# Mutations in a minibinder against an MqsR family toxin

The target was a type II toxin-antitoxin system MqsR family toxin from Bacillales.

Target sequence: MSNINAIAFLREAKQLISIGKKDFIPRTYSHPSGSKVKWKEALLHIGLTQPNQVWDEVLKLTPSDYIDGPCIDNDRPNDGKTIWIFKKEVNGFLTYIKMKIDHRGCVCLSFHEDW

Starting binder sequence: SVREIRKKVKKLIRAFTRKLVNFLEEYSETSGNKKAKIRLTEEEIEEIQRAYSKMTNGILRLLKRLEREEERRKSQ

The two are predicted to dock like this:
Amino acid sequence: MSNINAIAFLREAKQLISIGKKDFIPRTYSHPSGSKVKWKEALLHIGLTQPNQVWDEVLKLTPSDYIDGPCIDNDRPNDGKTIWIFKKEVNGFLTYIKMKIDHRGCVCLSFHEDW
Amino acid sequence: SVREIRKKVKKLIRAFTRKLVNFLEEYSETSGNKKAKIRLTEEEIEEIQRAYSKMTNGILRLLKRLEREEERRKSQ
Repeated sequence: MSNINAIAFLREAKQLISIGKKDFIPRTYSHPSGSKVKWKEALLHIGLTQPNQVWDEVLKLTPSDYIDGPCIDNDRPNDGKTIWIFKKEVNGFLTYIKMKIDHRGCVCLSFHEDW
Repeated sequence: SVREIRKKVKKLIRAFTRKLVNFLEEYSETSGNKKAKIRLTEEEIEEIQRAYSKMTNGILRLLKRLEREEERRKSQ
């Protein structure tokens, strides 16, 4: 549960990003208020204009940004791949970052202000 | 306090971002809006978004600096 769990994950994730094995998933998020937030709005809200910019931020993650993981991927509970959650500031917004590693490389499943 | 001002500005940014995204979508080349006489290309939409993000990032960067200065003086 500690930062030690995140060290190995971040090392592998950053290696995959550096060789271009990375995939940003264009999702619509459910806000606690009940509204829906599309990935383009979520990125623009935190001062980013393209999905490509997500990887610059992921490359800056450290074990101290770790929040949770390994967790079961509720969308694919039997694939044996785990979810990892981090939070860091991006352009002044505390940002929720959910990722996994699978055959696609480093997959970004969520990237939005922490609400 | 500067911290409270920064929080209010973030709230404004959240609200305006939604309105801007909806507006840009309505006037995009792929929009079904038949009343729009002028439509924005994807490149023009990206230009507007870049200008917007540059402004919000600049404002928040300034407010964060002022907040840190205010906190430093209080810790004296």

All structures and binding outcomes described here were computed, and none was measured.

## 1. R50Q and S53V

Predicted binding was stronger with R50Q and S53V, both in the binder's second helix. R50 had only grazed target T49, whereas glutamine hydrogen-bonded to it. Valine kept serine's packing against target G47 and also reached T49, plausibly because its branched side chain offers more nonpolar surface. Nearby, binder E46 gained hydrogen bonds to target T49 and Q50. Neither mutation could be credited alone, and both were carried forward in the parent sequence.

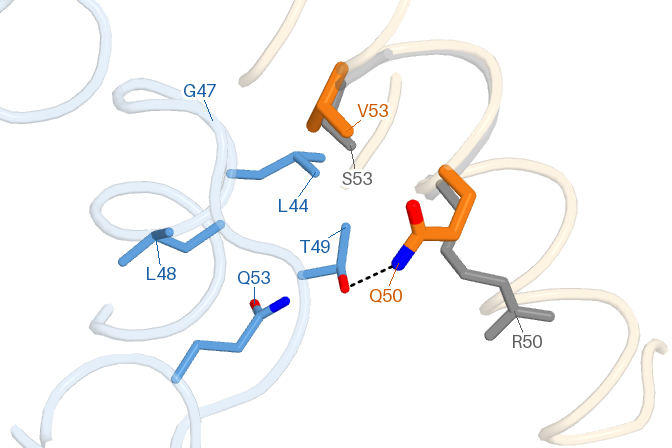
S53V and R50Q near target G47 and T49, with old side chains gray, new ones orange and target residues blue. Throughout, dashed lines are the polar contacts of just the one model drawn; the discussion ignores those that don't recur across predictions.

## 2. E25L and N57Y

Combining E25L in the first helix with N57Y in the second decreased predicted affinity sharply. Leucine could not preserve the salt bridge from E25 to target K38, while tyrosine packed against target N91 as asparagine had. The lost charge pair or the added bulk at position 57 may have been responsible. The parent sequence was retained.

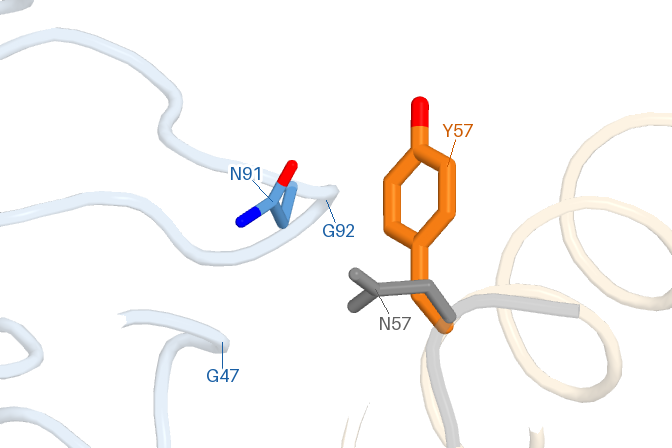
N57Y beside target G47, N91 and G92.

## 3. V21F and Q50K

V21F and Q50K were predicted to be harmless, but offered no gain and were not kept. In the first helix, phenylalanine extended valine's contact with target E41 to K38 and K40. Lysine rested against target T49 without glutamine's hydrogen bond, and binder E46 also lost its bond to T49. These changes may have cancelled, or each may have mattered little.

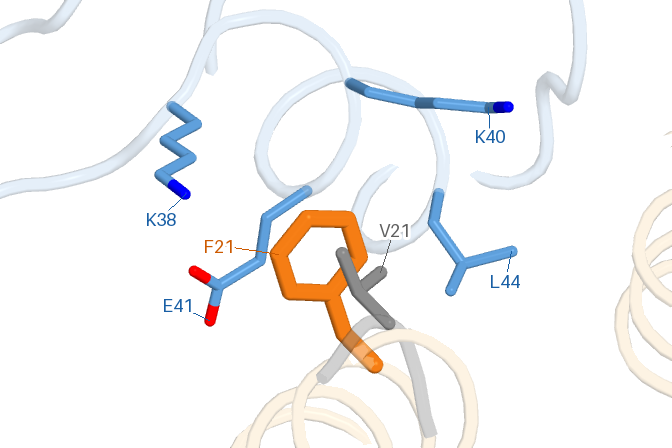
V21F among target K38, K40, E41 and L44.

## 4. Q49T and Q50S

Shortening two adjacent binder side chains through Q49T and Q50S left predicted affinity about the same. Threonine still met target L44 but no longer packed against target T49, which serine scarcely reached. Binder E46 also lost its hydrogen bonds to target T49 and Q50, suggesting that this polar network contributed little. The parent sequence stayed as it was.

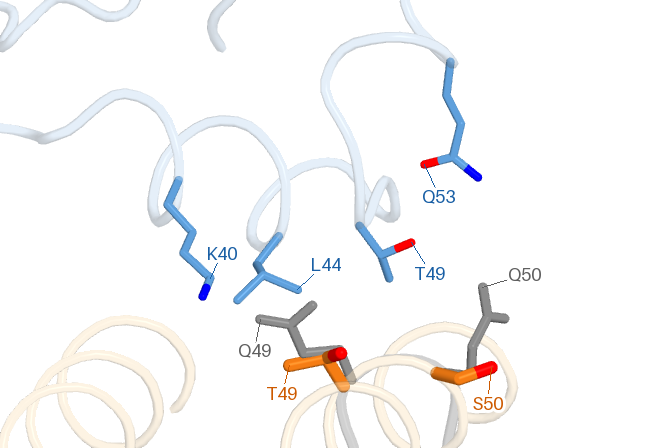
Q49T and Q50S with target K40, L44, T49 and Q53.

## 5. V21K and Y52M

The mutant carrying V21K and Y52M had much weaker predicted binding and was discarded. In the parent sequence, V21 lay against target E41, and Y52, in the second helix, against target L44. The mutant could not be placed reliably on the target, so its contacts offered no explanation. Losing an aromatic ring beside the target's leucine was one possible cause.

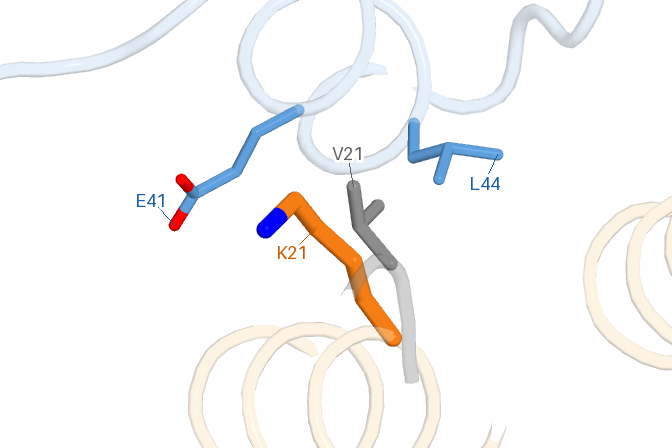
V21K with target E41 and L44.

## 6. E25P and V53W

E25P with V53W was predicted to be very harmful, and neither was kept. E25 had paired with target K38, and V53 had fitted against target G47 and T49. No dependable complex emerged, leaving only general chemical arguments: proline tends to disrupt helices, and tryptophan may be too large to lie so near the target backbone.

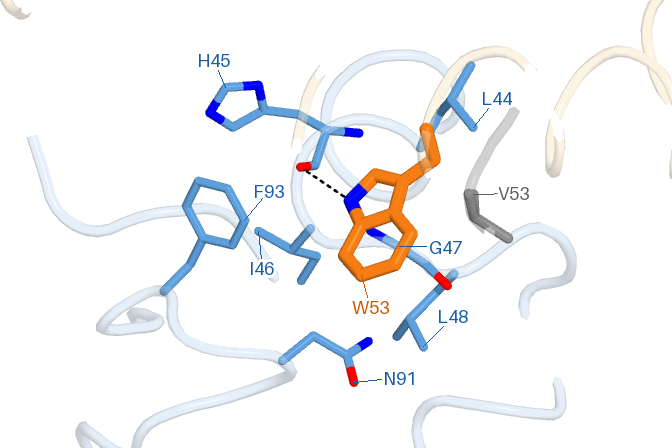
V53W with target residues L44 to L48, N91 and F93.

## 7. L20M and L60K

Predicted affinity decreased with L20M in the first helix and L60K in the second. Position 20 stayed at the fringe of target L44. Lysine retained leucine's packing against target F93 and added a hydrogen bond to the target's H45 backbone, while binder K10 traded its bond to target G92 for a salt bridge with E113. The cost of partly burying a charge beside F93 may have outweighed the gains. Both mutations were dropped.

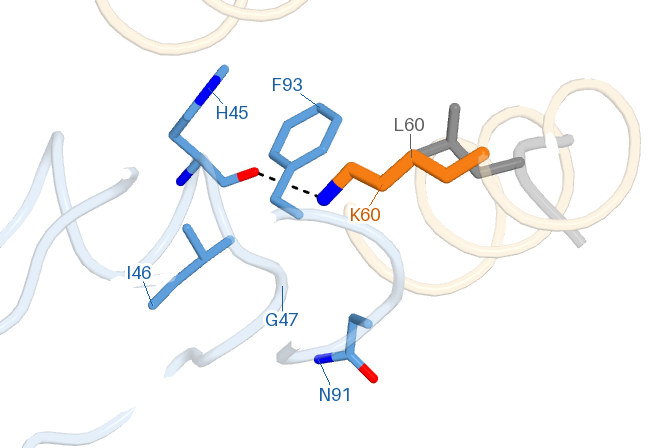
L60K near target H45, N91 and F93.

## 8. V21Y and T56R

With V21Y and T56R, predicted affinity increased. T56, in the second helix, had made no lasting contact with the target. Arginine was long enough to hydrogen-bond to the backbone of target H45 and N91 and to pack against I46, G47 and F93. Its guanidinium group suits backbone carbonyls, and its aliphatic stem suits nonpolar surfaces.

Tyrosine kept valine's contact with target E41 and added K40, although binder E25 lost its salt bridge with target K38. The contacts pointed to arginine as the larger contributor without isolating it. Both mutations entered the parent sequence.

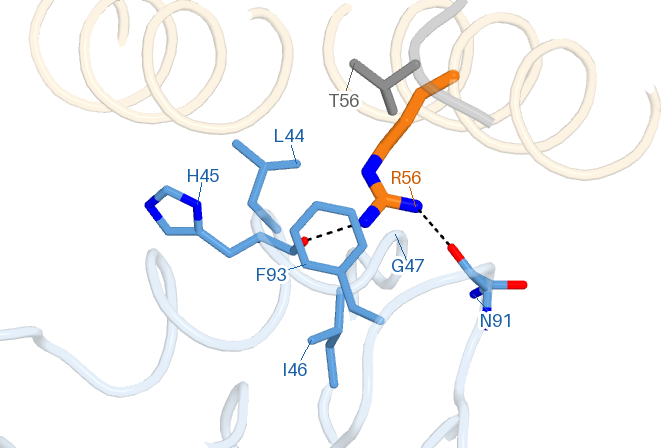
T56R among target H45, I46, G47, N91 and F93.

## 9. G32T and Q50E

Predicted binding was essentially unchanged by G32T and Q50E, which were not adopted. Position 32, in a binder loop, had no stable target contact in either form. Glutamate hydrogen-bonded to target T49 as glutamine had, while binder E46 and Q49 lost interactions with that threonine. Once again, this polar patch appeared tolerant.

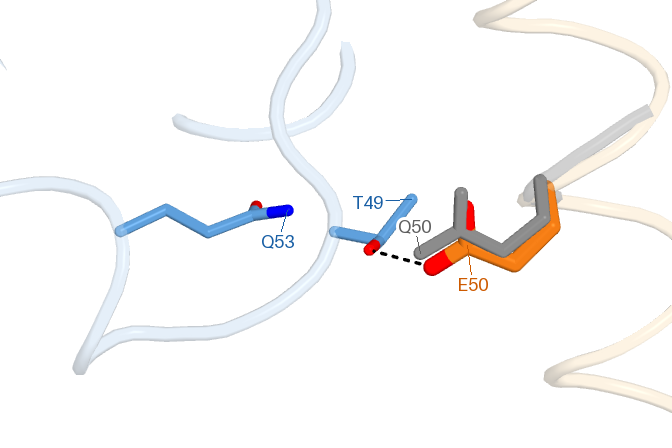
Q50E beside target T49 and Q53.

## 10. Y21E and E46L

Y21E and E46L together weakened predicted binding and were set aside. Glutamate still lay against target K40 and E41, but brought a negative charge close to E41, a possible source of repulsion. Leucine touched target Q50 but could not make the hydrogen bonds E46 had formed with target T49 and Q50. The return of binder E25's salt bridge to target K38 did not compensate.

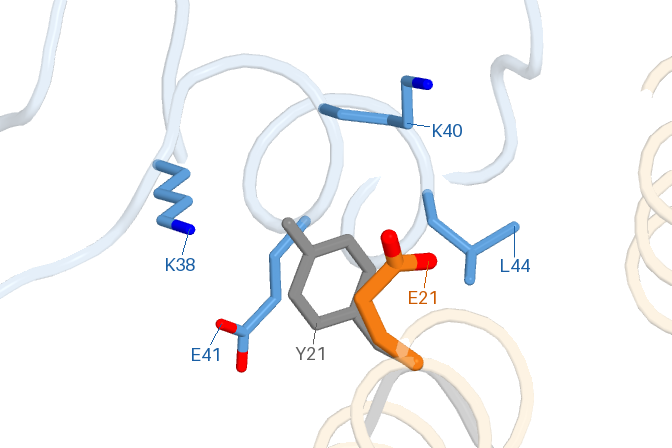
Y21E near target K38, K40, E41 and L44.

## 11. E46R and L60V

The pair E46R and L60V was predicted to be harmful, so the parent sequence stood. Arginine lost glutamate's hydrogen bonds to target T49 and Q50. Valine, shorter than leucine, no longer packed against target F93 and merely brushed N91 and G92. Because mutant 4 had shed the E46 bonds without evident cost, the lost hydrophobic contact seemed the likelier cause.

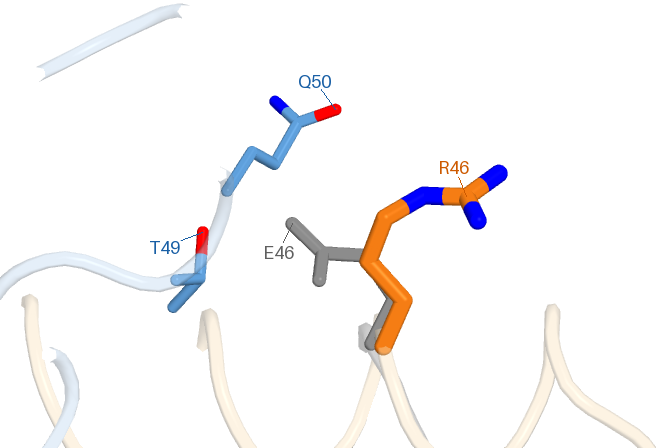
E46R with target T49 and Q50.

## 12. Y52V and V53L

A large decrease in predicted affinity followed Y52V and V53L, and neither was retained. Valine at 52 lost the tyrosine's contact with target L44. Leucine at 53 packed against target L44 and G47 instead of G47 and T49. Binder R56 gained a hydrogen bond to the target's L44 backbone but lost its packing on I46 and G47. Moving bulk from one position to the next apparently disturbed the fit of the second helix.

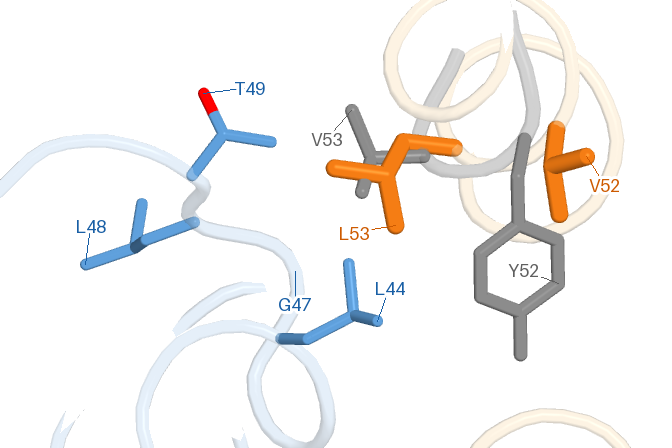
V53L and Y52V near target L44, G47, L48 and T49.

## 13. T17N and K64Y

For T17N in the first helix with K64Y in the second, predicted binding was weaker. Asparagine preserved threonine's packing against target L44 and H45 and added a hydrogen bond to the H45 backbone. Tyrosine gave up lysine's salt bridge to target E89 and found no steady partner. That loss was a plausible cause, as was asparagine's modest helix propensity. The mutant was not kept.

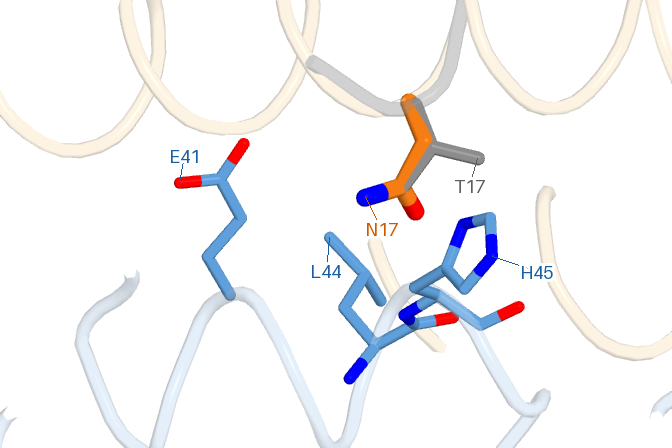
T17N beside target E41, L44 and H45.

## 14. E46D and R56T

E46D, combined with the reversion R56T, decreased predicted affinity and was not carried forward. The shorter aspartate hydrogen-bonded to target Q50 but no longer to target T49. Threonine lost all of arginine's backbone bonds and packing. Binder Y21 was still present, so the result supported a role for R56, although E46D may have shared the cost.

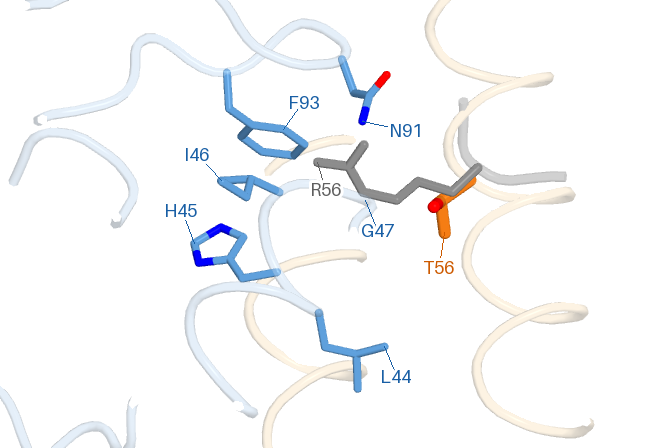
R56T with target H45, I46, G47, N91 and F93.

## 15. R14Q and V53M

Predicted binding became far weaker with R14Q and V53M, and the parent sequence was retained. R14, in the first helix, had packed against target F93 and paired with E113, while V53 had met target G47 and T49. The mutant's placement was too uncertain to interpret. Neutral glutamine cannot form a salt bridge, however, and methionine may have crowded the site that valine occupied.

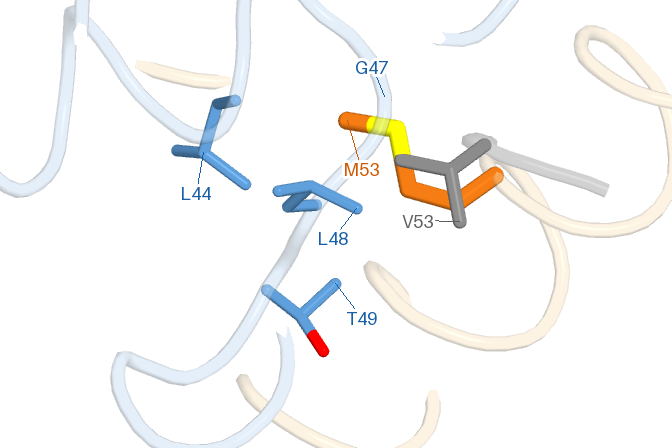
V53M with target L44, G47, L48 and T49.

## 16. R6H and R56I

Together, R6H and R56I were predicted to be strongly harmful and were rejected. R6, early in the first helix, had only skimmed target G92, and histidine made no persistent contact. Isoleucine, whose side chain cannot donate hydrogen bonds, reproduced neither the bonds nor the packing of R56. Hydrophobicity alone seemed a poor substitute for arginine's reach, though the contacts did not explain why this mutant fared worse than mutant 14.

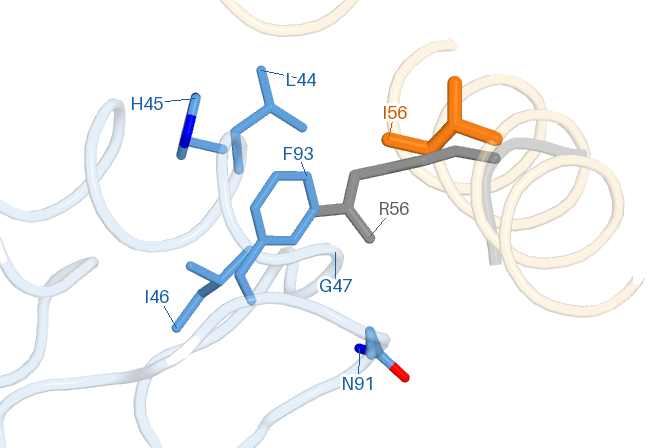
R56I near target H45, I46, G47, N91 and F93.

## The final design and the target's preferences

The best design was mutant 8, carrying V21Y, R50Q, S53V and T56R. Its predicted binding was much stronger than that of the starting binder, and its interface was modelled with confidence.

Final binder sequence: SVREIRKKVKKLIRAFTRKLYNFLEEYSETSGNKKAKIRLTEEEIEEIQQAYVKMRNGILRLLKRLEREEERRKSQ

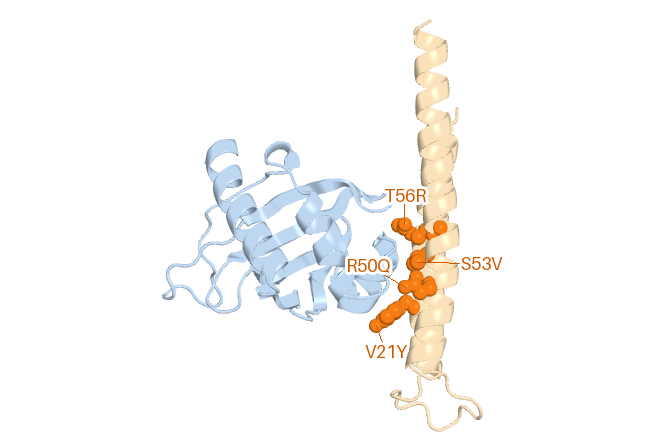
The final complex, with the target pale blue, the binder pale orange and the side chains changed by V21Y, R50Q, S53V and T56R as orange spheres.

Because mutations came in pairs, preferences at single positions remained inferences. The predictions favored a binder covering target L44 to G47 and the neighboring N91 and F93. On the second helix, this meant a long hydrogen-bond donor, arginine, at 56, a compact valine at 53, an aromatic ring at 52 and leucine at 60. On the first, T17 lay against target L44 and H45, and an uncharged residue such as tyrosine suited position 21. Complementary charges surrounded this core, with binder R14, R18, E42 and K64 paired to target E113, E41, K40 and E89, respectively.

Binder position 50 tolerated several polar residues, whereas every mutant replacing E46 had weaker predicted binding. The predictions also disfavored mutants with side chains larger than valine at 53, a charge at 21 or 60, shorter replacements at 52, 56 or 60, proline in the first helix, or loss of the positive charge at 14 or 64.